Substitutions in a minibinder against a DNA polymerase delta zinc-finger protein

The target was a eukaryotic protein containing the C4-type zinc finger of DNA polymerase delta.

Target sequence: MKLRCSPMMMMMMMMKAVYLQMSHLSSLEERFSRLWTQCQRCQGSLHEDVLCTSRDCPIFYMRKKVQKDLNDQQRMVSRFGW

Starting binder sequence: PEKREEIIEKIVIAAISFLRIMLGVKSPSELKSALEKVIDILAEVAEGGLTEEEVKKLIKKYFPGLENSPPVVEEFVKFILFVLKELSQ

Backbone model:
């Protein structure tokens, strides 16, 4: 029996976890946007989608990693209706 | 422990839905501020001794923008009472 953790404290802990997850999503969105823009500049246009798949470019791998993390985080927060 | 966690998760989902739909919360920082206020309201109401009118005043204290929205305040009272009932199980 867990008599040390009140229902109110459990609720506070879960709400804190939720807003931290949403803040993390915002951070990932910003990181992806910055990487996307950097690749657009490399291609020569800020108005076109990034098409570069250079295997010699570390920015390409960073963009793909952040995209995956972003998609994973969006799925995690969706259970709360966000 | 499993039933309590499920109840708490249901309450959190309901709180986020209420804040988003009824109060127009749209950003993580707005959500954090609003959730902190809801917790404070719940703690004060949970102490007991408040009439419905006192609960409405408390809600308007934390959310002054609701002074001109009586139906939203009424729904907020219902939500507070629902949460406290679920937490008492």
């Amino acid at each position: 029996m867990k008599l040390r953790c009140s229902p109110m404290m459990m609720m506070m802990m879960m709400m804190k976890a939720v807003y931290l997850q949403m803040s993390h999503l915002s951070s990932l969105e910003e990181r992806f946007s910055r990487l996307w823009t950097q690749c657009q500049r490399c291609q020569g246009s800020l108005h076109e989608d990034v098409l570069c798949t250079s295997r010699d470019c570390p920015i390409f791998y960073m963009r793909k990693k952040v995209q995956k993390d972003l998609n994973d985080q969006q799925r995690m927060v969706s259970r709360f209706g966000w | 422990p499993e039933k309590r966690e499920e109840i708490i998760e249901k309450i959190v989902i309901a709180a986020i839905s209420f804040l988003r739909i009824m109060l127009g919360v749209k950003s993580p920082s707005e959500l954090k501020s609003a959730l902190e206020k809801v917790i404070d309201i719940l703690a004060e109401v949970a102490e007991g001794g408040l009439t419905e009118e006192e609960v409405k005043k408390l809600i308007k204290k934390y959310f002054p923008g609701l002074e001109n929205s009586p139906p939203v305040v009424e729904e907020f009272v219902k939500f507070i009472l629902f949460v406290l009932k679920e937490l008492s199980q």

All structures and changes in binding described here were computed, and none was measured.

1. I39→P had no appreciable predicted effect on binding. In the binder's second helix, proline lay against target M12 and M15, as isoleucine had. Proline usually strains a helix, but the preserved nonpolar contacts may explain its tolerance here. The starting sequence remained the working design.

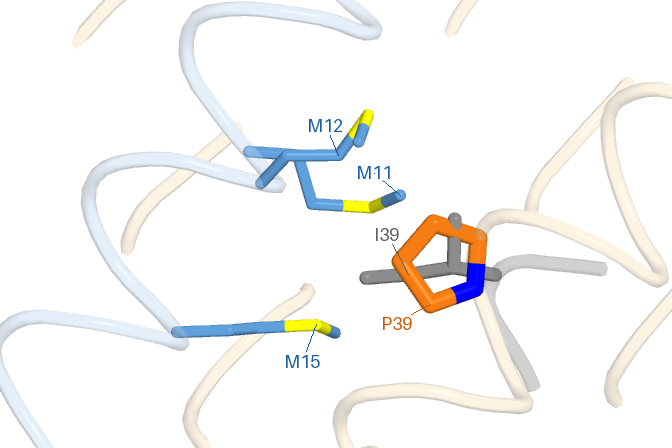
I39→P beside target M11, M12 and M15, with the old side chain gray, the new one orange and target residues blue. In every panel, a dashed line is a polar contact in that particular model; some don't hold up in repeat predictions, and the text doesn't count them.

2. In predicted binding, the K32→L variant was essentially unchanged. Both side chains reached from the second helix to target Y19, suggesting that the aromatic ring needed a hydrocarbon neighbor more than a positive charge. Lysine was retained.

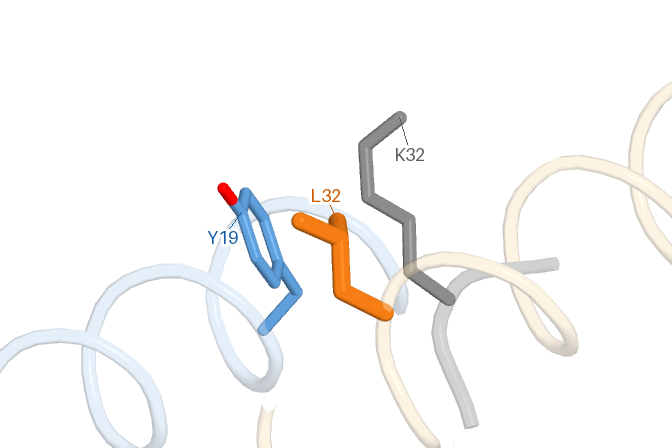
K32→L beside target Y19.

3. Following R20→L and A43→L, the binder was predicted to hold the target less tightly. R20, in the first helix, had only grazed target G81, and A43, in the second, had been similarly peripheral to target M8. No reliable complex emerged, and these faint contacts did not explain the loss. Neither leucine was kept.

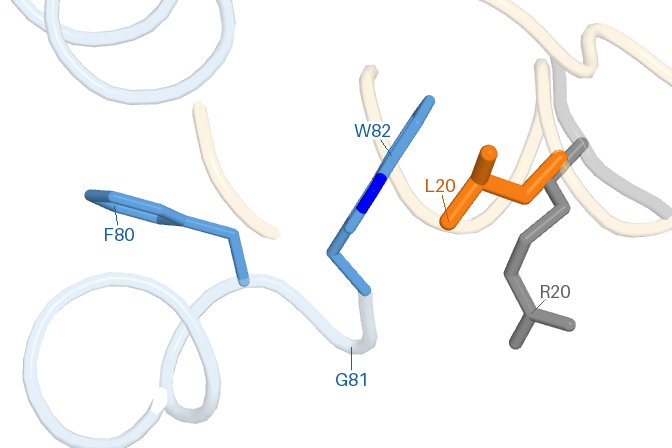
R20→L near target F80, G81 and W82.

4. Judged against the working design, E9→P diminished predicted binding and was discarded. This first-helix glutamate had rested on target M14 and formed a salt bridge with target R79. The variant could not be placed dependably on the target. Proline removed both the charge and a backbone hydrogen-bond donor, and either could have mattered.

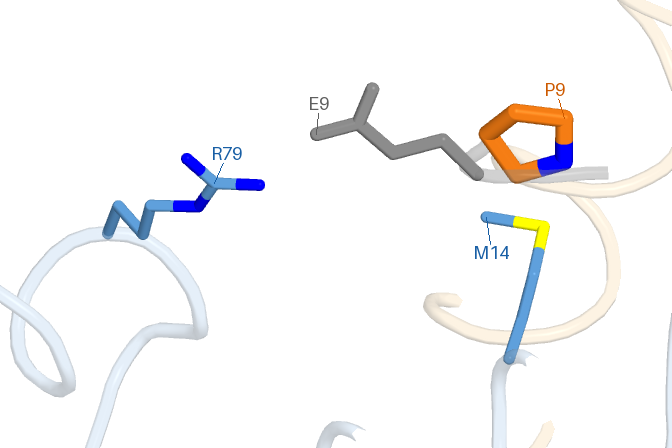
E9→P beside target M14 and R79.

5. Given V12→I, the variant was expected to roughly equal the working design. Valine in the first helix had met target M14, M15 and F80, whereas isoleucine kept only M14, and binder R4 lost target M10. The contacts did not explain why binding held up. Valine stayed in place.

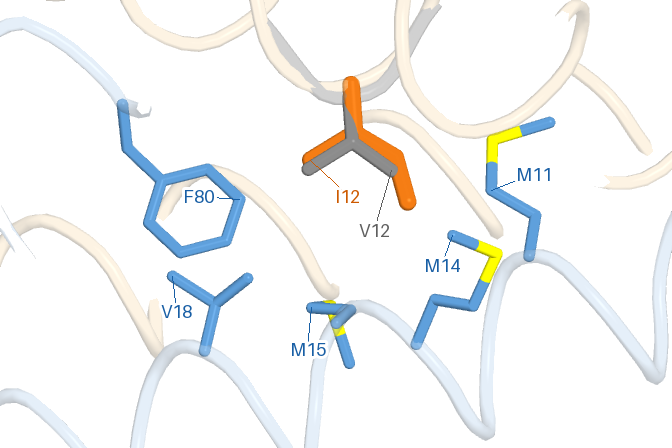
V12→I among target M11, M14, M15, V18 and F80.

6. For this binder, E9→D, I16→R, K32→R and L42→R together were predicted to hinder binding. The shorter aspartate may have reached target R79 poorly. Arginines replaced the first-helix isoleucine on target F80, the second-helix lysine on target Y19 and the second-helix leucine on target M8 and M11. Charge against nonpolar surfaces was a plausible cost, but no trustworthy complex was obtained and no single cause could be identified. All four were dropped.

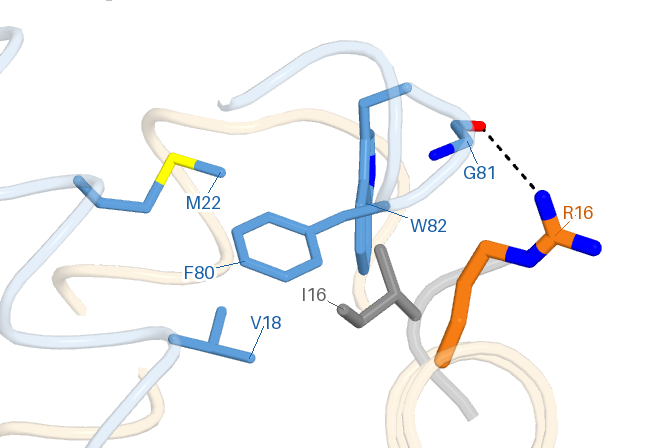
I16→R near target V18, M22, F80, G81 and W82.

7. I39→V was computed to have little effect on binding. The smaller side chain kept target M12 but no longer reached target M15. As with proline, a compact nonpolar residue appeared sufficient at this second-helix site. The working design was unaltered.

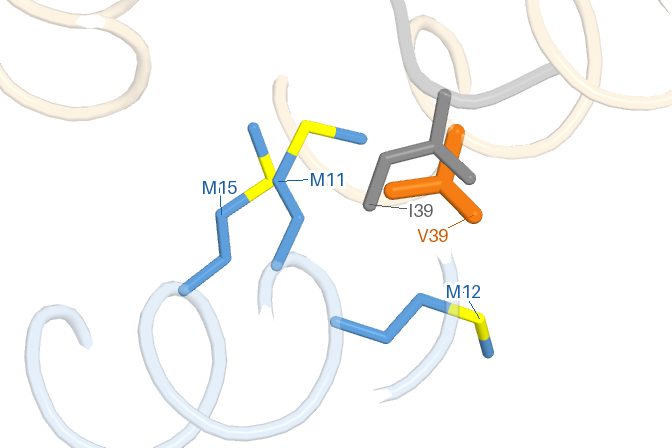
I39→V beside target M11, M12 and M15.

8. The variant with I11→Y and L87→F showed improved predicted binding and became the working design. In the first helix, tyrosine settled against target M11, which isoleucine had scarcely reached. In the fourth, phenylalanine kept leucine's contacts with target P7 and M11 and added M8. Aromatic rings pair well with methionine's flexible, polarizable side chain, a likely source of the gain, although neither substitution was tested alone. Elsewhere, binder V25 gained target W82, while binder L35 and I39 lost target M15 and M12, respectively.

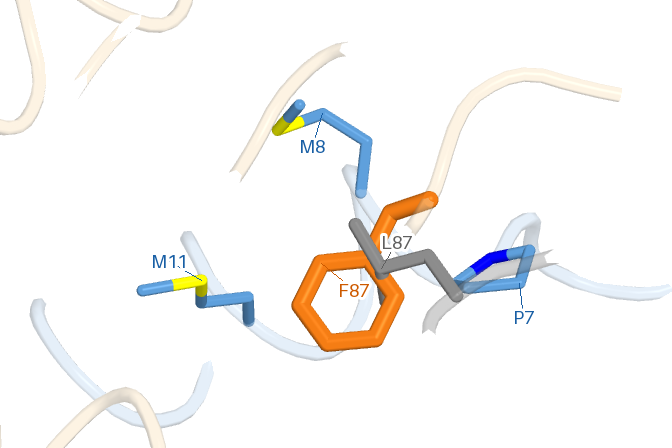
L87→F beside target P7, M8 and M11.

9. Following I8→P, the binder was expected to bind far less tightly. Isoleucine had projected from the first helix into a patch formed by target P7, M10, M11 and M14. The variant had no credible bound arrangement, probably because proline both reduced this packing and disturbed the helix. Isoleucine was retained.

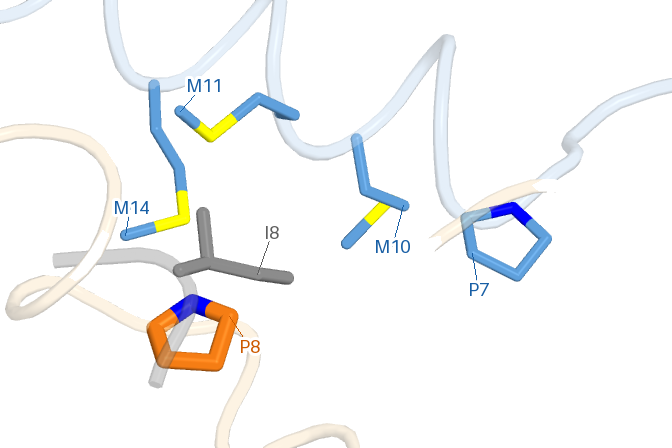
I8→P among target P7, M10, M11 and M14.

10. Relative to the working design, E9→S with V25→Q greatly diminished predicted binding, and the pair was discarded. E9 had lain against target M14, R79 and F80, with its salt bridge to R79, while binder loop residue V25 had touched target W82. Serine could not supply that charge, and glutamine made a nonpolar contact site polar. Either might explain why no reliable complex formed in the model.

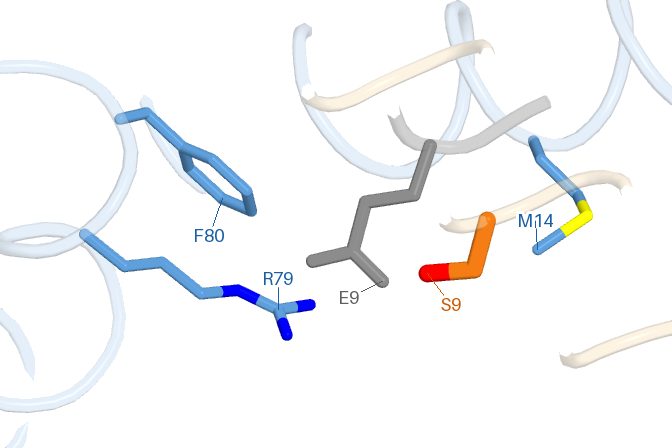
E9→S beside target M14, R79 and F80.

11. Given E36→K, the variant was predicted to surpass the working design, which it replaced. Both second-helix residues lay against target Y19, and binder L84 lost target M8, so the contacts offered no clear explanation. Lysine's longer hydrocarbon stem and positive charge may have suited the tyrosine ring better than a carboxylate did.

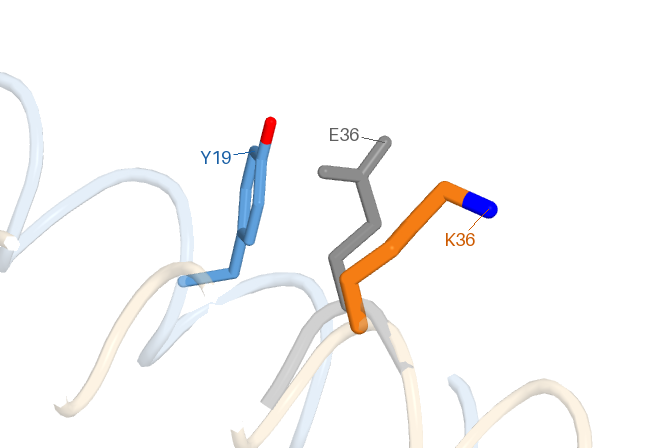
E36→K beside target Y19.

12. S27→G with I39→M was computed to hinder binding severely. Binder loop residue S27 had only brushed target W82, while I39 had by then rested on target M15 and K16. The variant's position on the target was uncertain. Glycine may have loosened the loop, or methionine may have been too long for a site that accepted proline and valine. Neither was carried forward.

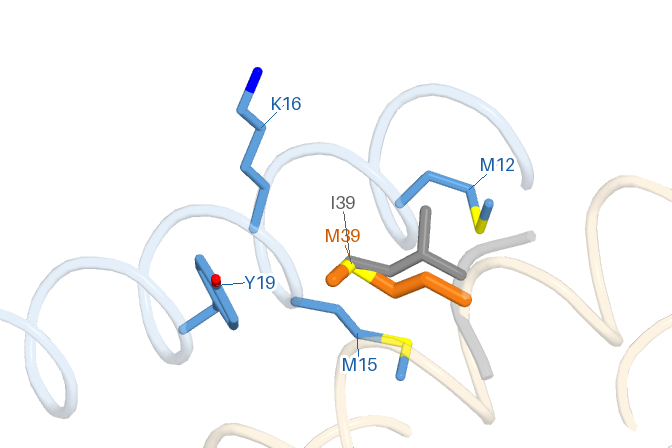
I39→M near target M12, M15, K16 and Y19.

13. L31→M was favorable for predicted binding and entered the working design. Like leucine, methionine extended from the second helix to target M22 and W82, although binder V25 lost its contact with W82. With the partners at position 31 unchanged, the gain may have reflected a better fit of the flexible, sulfur-containing chain against the tryptophan ring.

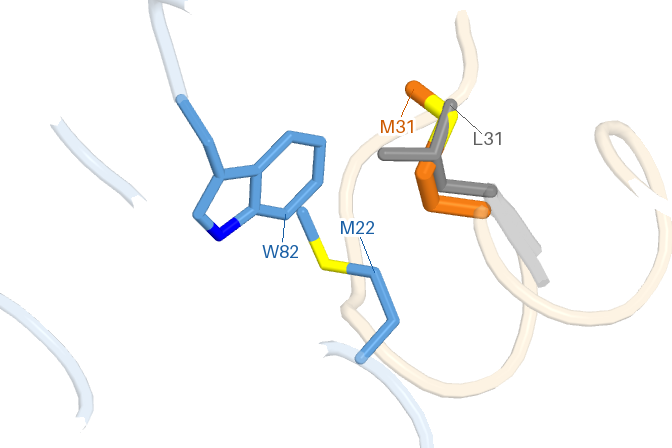
L31→M beside target M22 and W82.

14. In the variant combining R4→G, I8→T, S29→G and K32→Q, predicted binding was impaired. In the first helix, glycine gave up arginine's contact with target P7, and threonine also lost P7, keeping target M10 and M11 and adding M14. In the second, position 29 remained marginal to target S26, while glutamine added hydrogen bonds to target Y19 and S23. Binder E5 gained a salt bridge with target R79 but left target M10. These polar gains perhaps failed to offset poorer nonpolar packing and two helix-weakening glycines. The set was discarded.

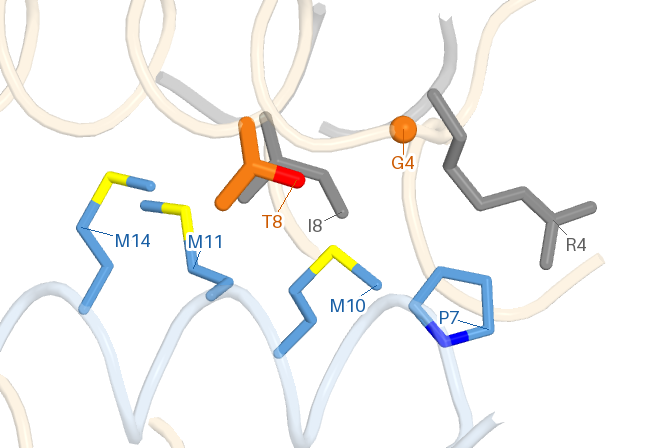
I8→T and R4→G near target P7, M10, M11 and M14.

15. Following V12→I, P28→S, S29→K and V83→I, the binder was predicted to bind more tightly, and all four were carried forward. I12 exchanged target M11 for V18 while keeping M14, M15 and F80. In the second helix, S28 preserved proline's packing on target L25 and S26 but made hydrogen bonds to target E29 and W82, where proline had only packed. K29 remained peripheral, near target S26 and E30. In the fourth helix, I83 kept target M11 and lost M8. The new hydrogen bonds were a plausible contributor, particularly as V12→I alone had been neutral earlier, but no substitution could be credited individually.

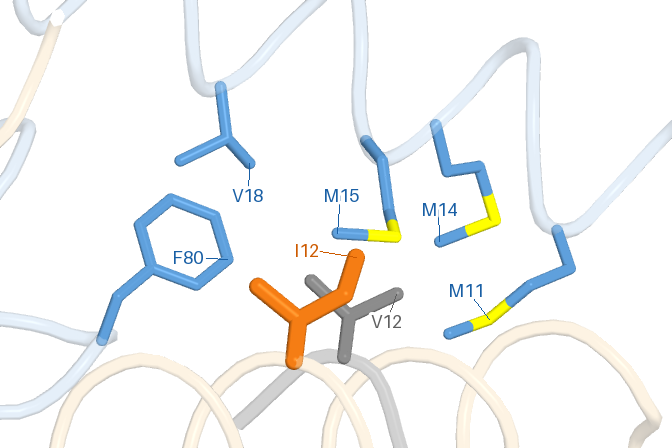
V12→I among target M11, M14, M15, V18 and F80.

16. Compared with the working design, S88→T conferred no clear change in predicted binding. Near the binder's C-terminus, threonine made fuller contact with target M8 than serine had, but this small addition in a loop apparently counted for little. Serine was kept.

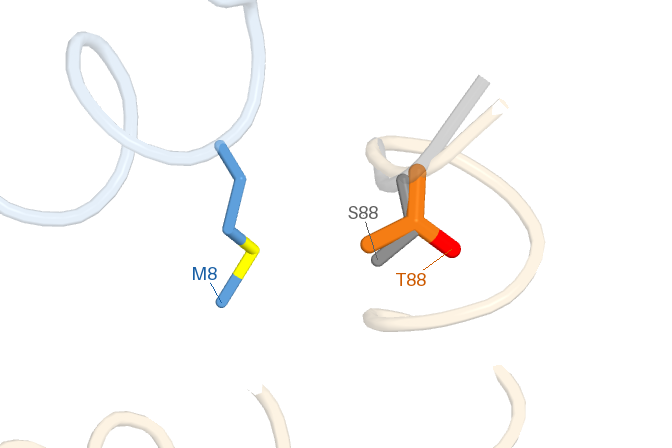
S88→T beside target M8.

17. Given K32→A, the variant was expected to bind about as well as the working design. Alanine still met target Y19, M22 and S23, with minor contacts gained and lost elsewhere. Together with the leucine variant, this suggested that lysine's length and charge were dispensable here. The substitution was not adopted.

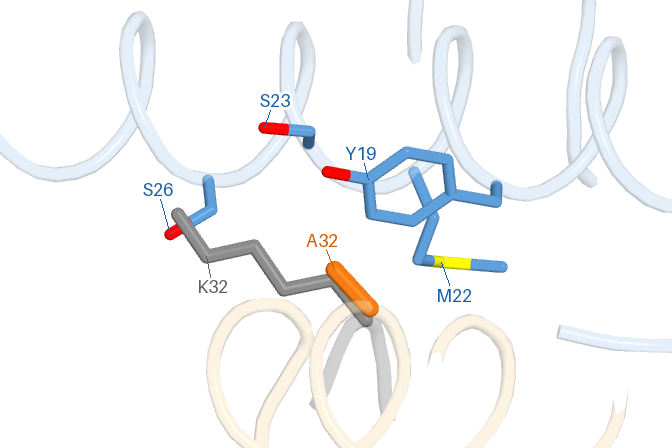
K32→A near target Y19, M22, S23 and S26.

18. For this binder, E74→D was computed to be neutral. Neither acidic residue made lasting contact with the target from this fourth-helix position, which probably explained the result, although binder I83 regained target M8. Glutamate remained.

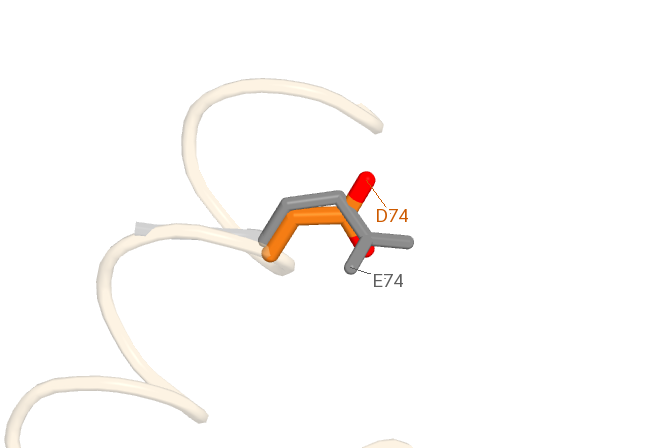
E74→D, with no target residue close enough to be drawn.

19. K61→R had no evident effect on predicted binding. The substitution preserved a positive charge in the third helix, where neither side chain engaged the target steadily. Lysine was retained.

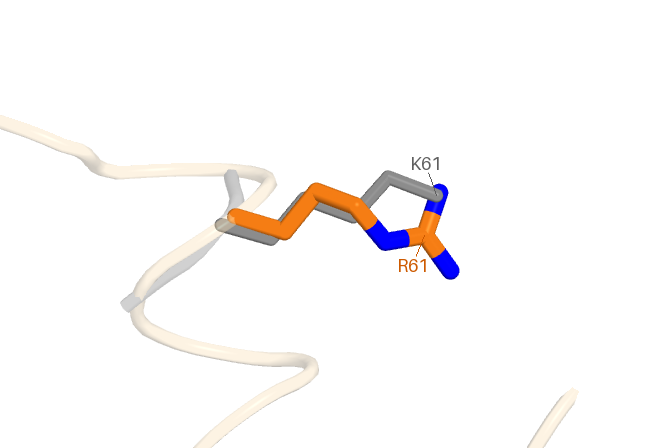
K61→R, with no target residue close enough to be drawn.

The best design overall was variant 15, which carried I11→Y, V12→I, P28→S, S29→K, L31→M, E36→K, V83→I and L87→F. Its predicted binding was far better than that of the starting design, and its interface was modelled with confidence.

Final binder sequence: PEKREEIIEKYIIAAISFLRIMLGVKSSKEMKSALKKVIDILAEVAEGGLTEEEVKKLIKKYFPGLENSPPVVEEFVKFILFILKEFSQ

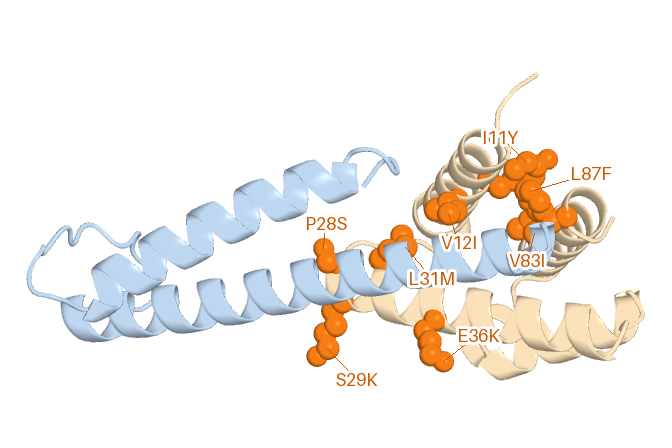
The final complex, with the target pale blue, the binder pale orange and side chains that differ from the start shown as orange spheres.

Taken together, the predictions favored broad nonpolar coverage of the target's methionine-rich helical surface. Binder I8, I12 and L42 supplied aliphatic packing across target M8, M10, M11, M12, M14 and M15, and the aromatic pair Y11 and F87 was favored around target M11. Binder I12, I13 and I16 covered target F80, while methionine was preferred to leucine at binder position 31, against target M22 and W82. Among polar residues, the predictions favored lysine over glutamate at position 36 beside target Y19, and supported keeping E9 opposite target R79, since every variant that replaced it fared worse. A hydrogen-bonding serine at position 28, facing target E29 and W82, was favored as part of a group. Position 32 tolerated leucine or alanine, and position 39 accepted compact nonpolar residues. The predictions argued against proline at positions 8 and 9 and, less certainly because these came in combinations, against arginine at the nonpolar sites 16 and 42 or trading nonpolar packing near target P7 for polar contacts elsewhere.